A tryptophan on a strand near the N terminus marks this site on a plasmid stabilization protein from Flavobacteriales. Beside it, helices present a mix of hydrophobic and acidic side chains.

Target sequence: MEIVWSKEILRNYLGVLDYLFEHWSVKEIESFENTFDNLIARIKEHKEICPKSLLLNYRKCLIDKNNSLIYQEVNDVIFLIAIIDNKSLHQY

Starting nanobody: EVQVVESGGGLVQPGGSLRLSCAASGFTFDDILIRMGWYRQAPGNQHERVAIIIKNGRTLYPDSVKGRFTISRDNAKNTGYLQMNSLKSEDTAVYYCATRVLNLRGALETYWGQGTQVTVSS

Numbering runs sequentially along each chain, and every change is in the nanobody. All structures and binding effects are computed predictions, which experiments might not reproduce.

## I32L and R105K

In what direction, if any, would I32L with R105K move binding? Neither way; predicted binding stays about the same.

In CDR1, I32 only grazes target L10, and leucine finds no steady partner. In CDR3, R105 brushes target E2 and I3, and lysine brushes just I3. Little is at stake, and the starting design remains the parent sequence.

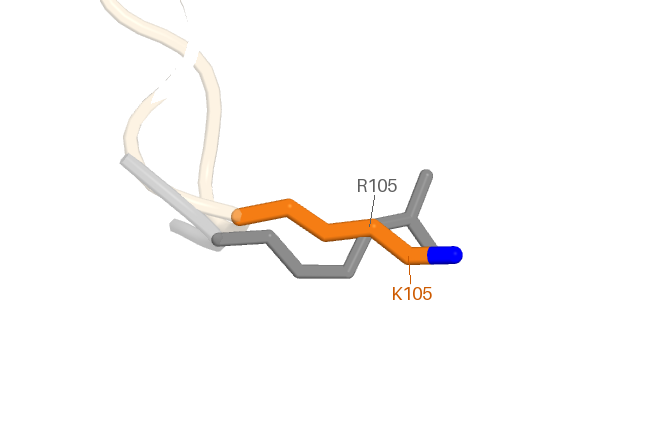
R105K, with the old side chain gray and the new one orange; target residues, blue in other close-ups, are too distant to appear. The close-ups each come from a single predicted structure, whose polar contacts are dashed; the description keeps to bonds found in a majority of the models.

## R35H and N103H

Do R35H and N103H weaken or strengthen the binder's grip? They are predicted to strengthen it, and both enter the parent sequence.

In CDR1, H35 still packs against target E33, replacing arginine's salt bridge with a hydrogen bond. Binder R100 gains a hydrogen bond to target Y13, while framework R49 loses its salt bridge to target E30. CDR3 position 103 has no steady contact before or after, suggesting that H35 matters more, though neither change is tested alone.

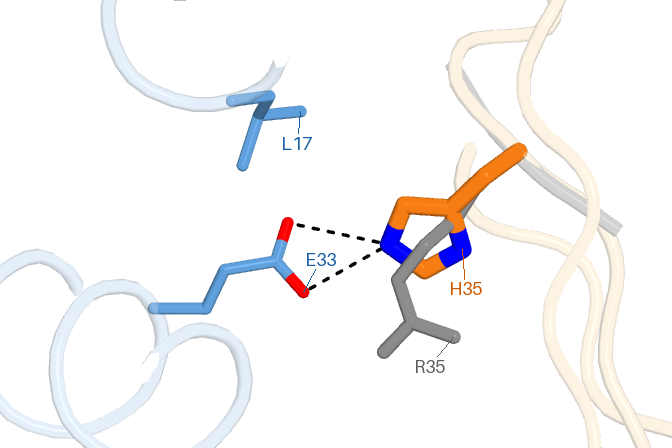
R35H beside target L17 and E33.

## L102I

Is the L102I mutant worth synthesizing for tighter binding? Probably not; modelled binding looks unchanged.

This CDR3 side chain keeps target W5 but lets go of L10, which binder I32 picks up. The trade appears even, and leucine stays.

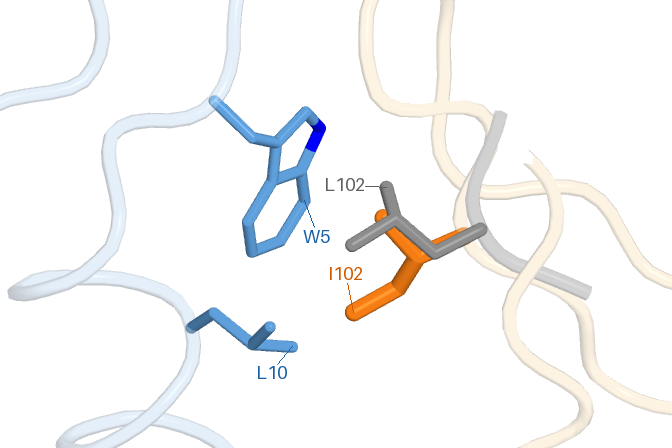
L102I with target W5 and L10.

## I32A and R100K

Does the mutant with I32A and R100K outperform the parent sequence? No, it is predicted to underperform.

In CDR3, lysine preserves the salt bridges to target E33 and D37, but loses arginine's hydrogen bond to Y13 and its packing against E33. Charge alone may be insufficient, although A32 also gives up a light touch on target L10.

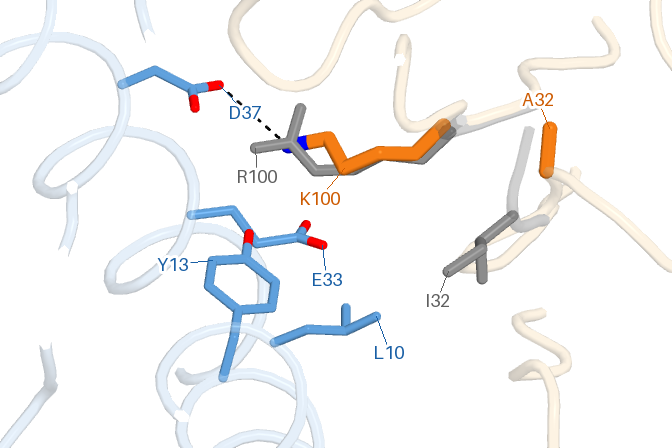
R100K and I32A with target L10, Y13, E33 and D37.

## R58S and G106A

Which way would R58S with G106A move binding? Downward, by prediction.

R58 in CDR2 forms salt bridges with target D18 and E22, whereas short, neutral serine only rests against target F21. CDR3 position 106 skims target I3 either way, so the lost charge is the likelier cause.

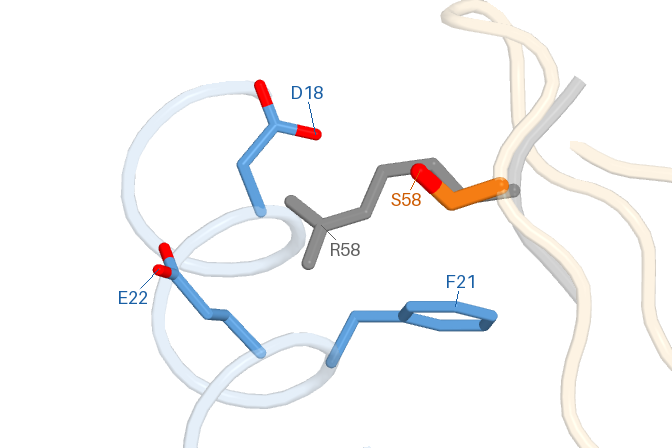
R58S near target D18, F21 and E22.

## Y61W and L102G

Do Y61W and L102G loosen or tighten the grip? They are expected to loosen it.

Glycine removes the side chain that lies against target W5 and L10, leaving only faint contact with L10. That probably explains the decline, since CDR2 position 61 hardly reaches target V26 with either ring.

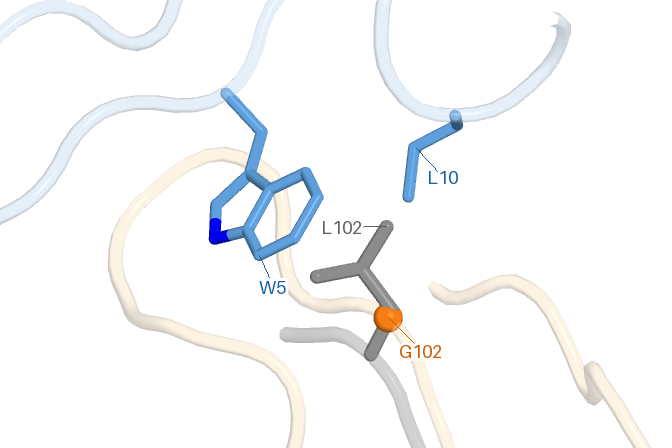
L102G beside target W5 and L10.

## L108H

Is L108H worth making if the goal is tighter binding? No, it is predicted to bind far worse.

In CDR3, histidine keeps leucine's contacts with target W5, Y13 and F36 and adds a hydrogen bond to D37. However, binder R100 loses its bond to target Y13. A polar ring may be costly to bury among these aromatics, and may disturb R100.

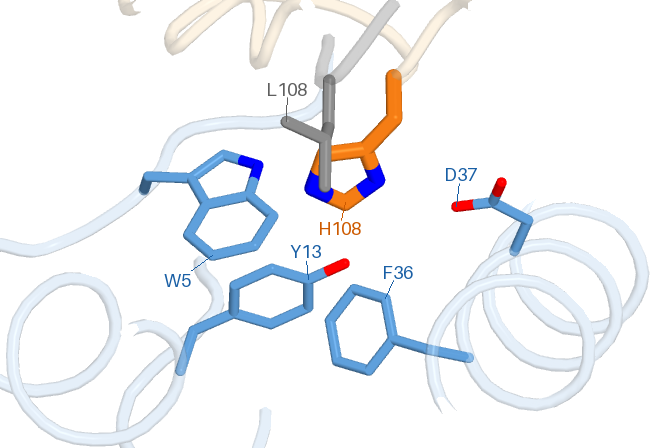
L108H among target W5, Y13, F36 and D37.

## R58K

Is it fair to say that R58K outperforms the parent sequence? No, computed binding is on par.

Lysine retains the salt bridges to target D18 and E22. Taken with the serine mutant, this suggests that either long, positive side chain serves here. Arginine stays.

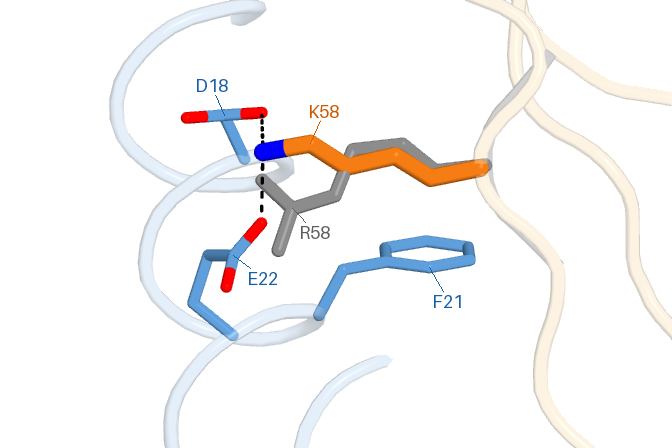
R58K with target D18, F21 and E22.

## T59K and L102Y

Where would T59K with L102Y take binding? In the prediction, it stays put.

Tyrosine covers target W5 and L10 as leucine does, so a ring seems tolerable here. CDR2 position 59 remains at the fringe of target F21. Neither change is kept.

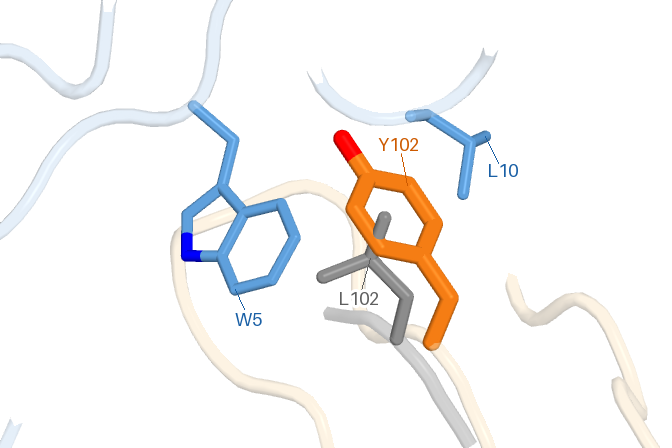
L102Y against target W5 and L10.

## L108A

Does L108A weaken or strengthen the hold on the target? It strengthens the modelled hold and joins the parent sequence.

Alanine surrenders the packing against target W5, Y13 and F36, merely brushing Y13 and D37. Elsewhere, binder I32 and K55 settle against target L10 and L14, and binder R49 regains its salt bridge to target E30, though binder R58 loses target D18. A small residue may let the surrounding interface seat better.

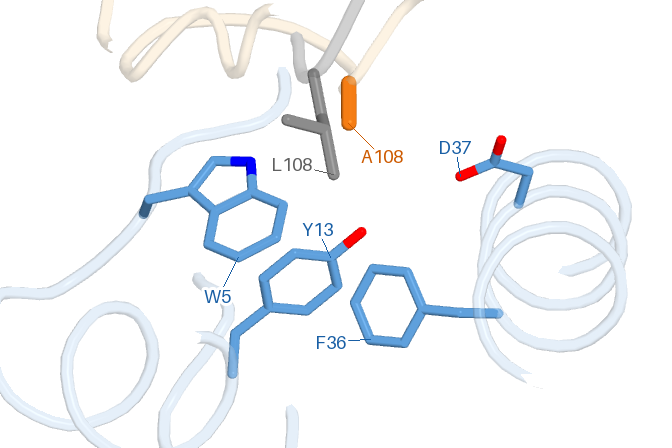
L108A with target W5, Y13, F36 and D37.

## L102F and L104I

Would the mutant with L102F and L104I repay synthesis? No, it is expected to bind worse.

F102 contacts target W5 and L10, where leucine now contacts W5 and Y13. Further along CDR3, I104 keeps the backbone hydrogen bond with target W5 but loses leucine's packing on it. Either altered shape could be responsible.

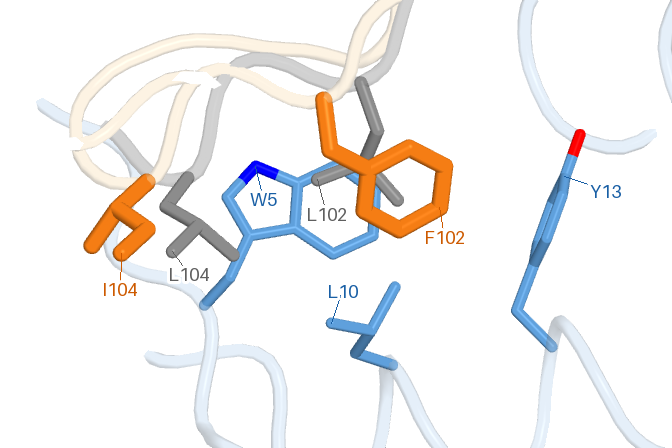
L102F and L104I near target W5, L10 and Y13.

## I54P and L102V

Does I54P with L102V outperform the parent sequence? Yes, in predicted binding, and both changes are carried forward.

P54 in CDR2 still meets target F21, and V102 still meets target W5 and Y13, so their own contacts do not explain the gain. Binder H35 now reaches target F21, and binder R58 hydrogen-bonds to the target backbone at F21 and E22, perhaps reflecting a shift in the loops.

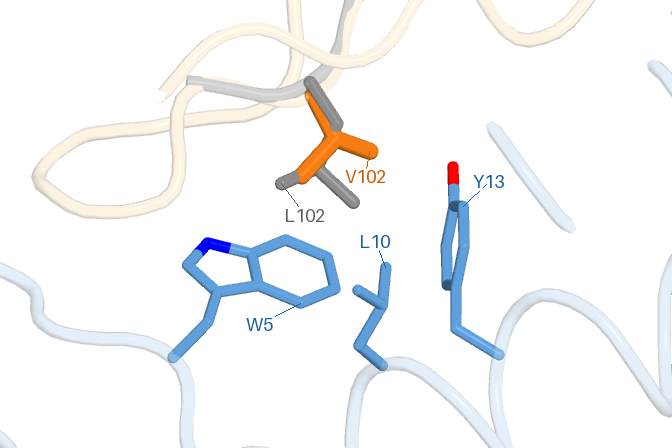
L102V with target W5, L10 and Y13.

## R100S and G106P

In what direction would R100S with G106P move binding? Sharply downward, according to the prediction.

Serine lacks the reach and charge with which R100 holds target Y13, E33 and D37. Proline restricts the backbone and removes its NH where G106 now hydrogen-bonds to target I3 and W5. Both explanations are tentative, because the mutant cannot be placed reliably on the target.

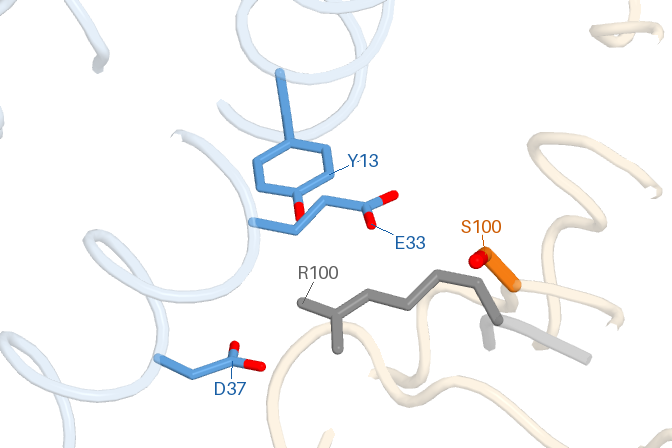
R100S with target Y13, E33 and D37.

## L104F and G106L

Do L104F and G106L weaken or strengthen the grip? They weaken the predicted grip greatly.

F104 keeps target W5 but loses L10, which L104 contacts in this parent sequence. Binder L106 loses the backbone pairing with target I3, and binder H103 its backbone bond to target W5. Added bulk probably distorts CDR3 along the target strand.

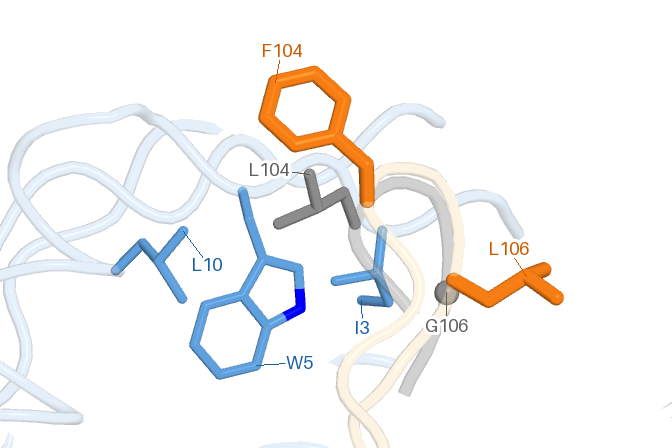
L104F and G106L beside target I3, W5 and L10.

## H35A

Is H35A worth synthesizing for a tighter binder? No, its computed binding is worse.

Alanine loses histidine's packing on target F21 and E33 and the hydrogen bond to E33. Framework Y39 and R49 also lose their bonds to target E30, suggesting that H35 helps position this face of the nanobody.

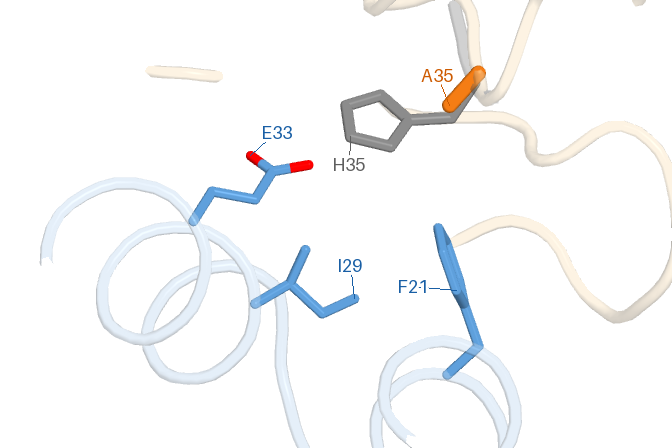
H35A near target F21, I29 and E33.

## L104D

Does L104D improve on the parent sequence? No, it is predicted to underperform by a wide margin.

Aspartate retains the backbone hydrogen bond with target W5 but abandons the packing on W5 and L10, and binder H103 loses its bond to that tryptophan. A charged group seems poorly suited to this hydrophobic patch.

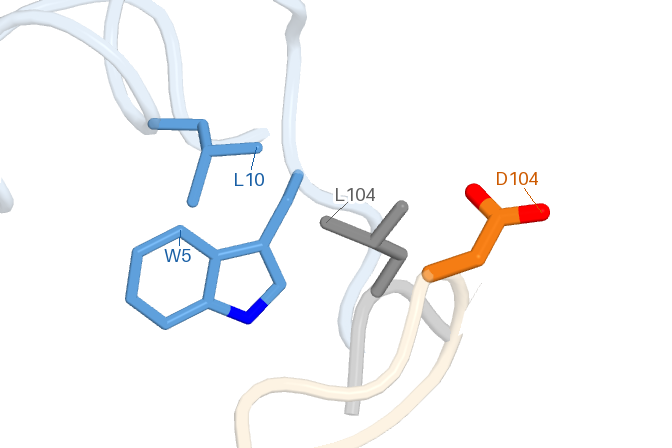
L104D with target W5 and L10.

## I52M and L104Y

Which way would I52M with L104Y shift binding? The expected shift is downward.

In CDR2, methionine keeps target F21 and adds V26 and I29. Y104, like phenylalanine, holds target W5 but misses L10, a loss that may outweigh the added packing.

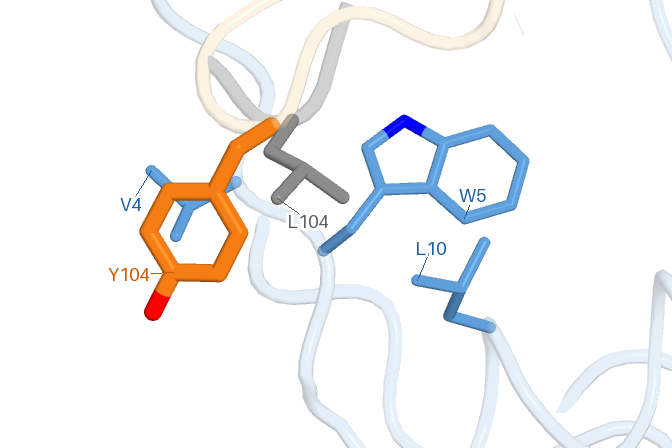
L104Y beside target V4, W5 and L10.

## I52S

Does I52S loosen or tighten the grip? Neither; the modelled grip is essentially unchanged.

Serine contacts target F21 as isoleucine does, so hydrophobic bulk appears dispensable here. The change is not kept.

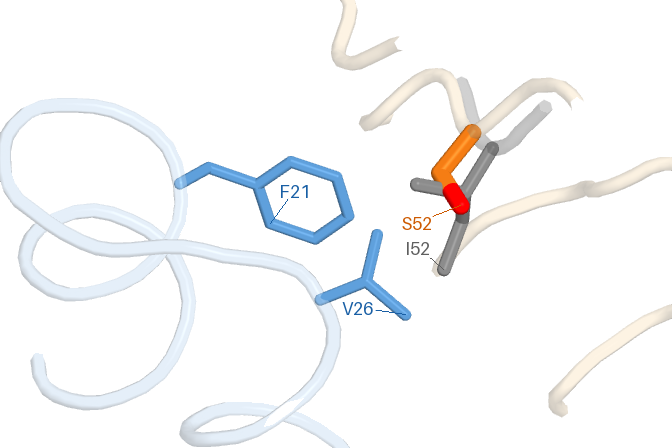
I52S with target F21 and V26.

## What the target wants

The best design carries R35H, I54P, L102V, N103H and L108A, and is predicted to bind far better than the start.

Final sequence: EVQVVESGGGLVQPGGSLRLSCAASGFTFDDILIHMGWYRQAPGNQHERVAIIPKNGRTLYPDSVKGRFTISRDNAKNTGYLQMNSLKSEDTAVYYCATRVVHLRGAAETYWGQGTQVTVSS

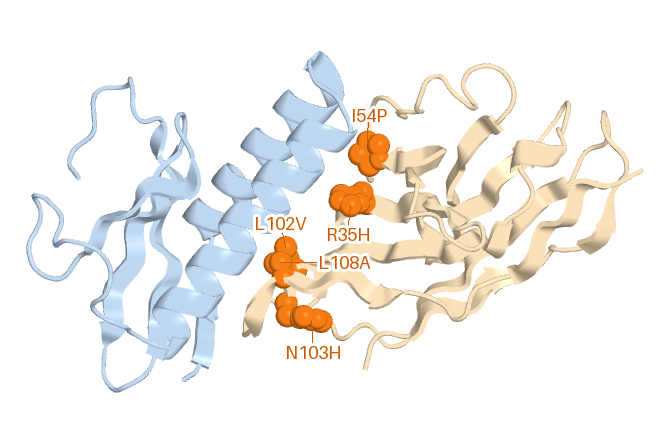
The final complex, with the target pale blue, the binder pale orange and side chains that differ from the start as orange spheres.

The predictions favor a CDR3 whose backbone pairs with the target strand at I3 and W5. Leucine suits binder position 104, where it covers target W5 and L10, alongside a hydrophobic residue at 102, glycine at 106 and a small alanine at 108.

Along the helices, they favor binder R100 for target Y13, E33 and D37, binder H35 for target F21 and E33, and a long, positive side chain at 58. Framework Y39 and R49 hold target E30, while CDR2 gathers around target F21, with some latitude at binder position 52.

The clearest things to avoid are aspartate at 104, histidine at 108 and alanine at 35. Aromatics at 104, glycine at 102 and replacements for R100 or G106 also look unfavorable, though that evidence comes only from paired changes.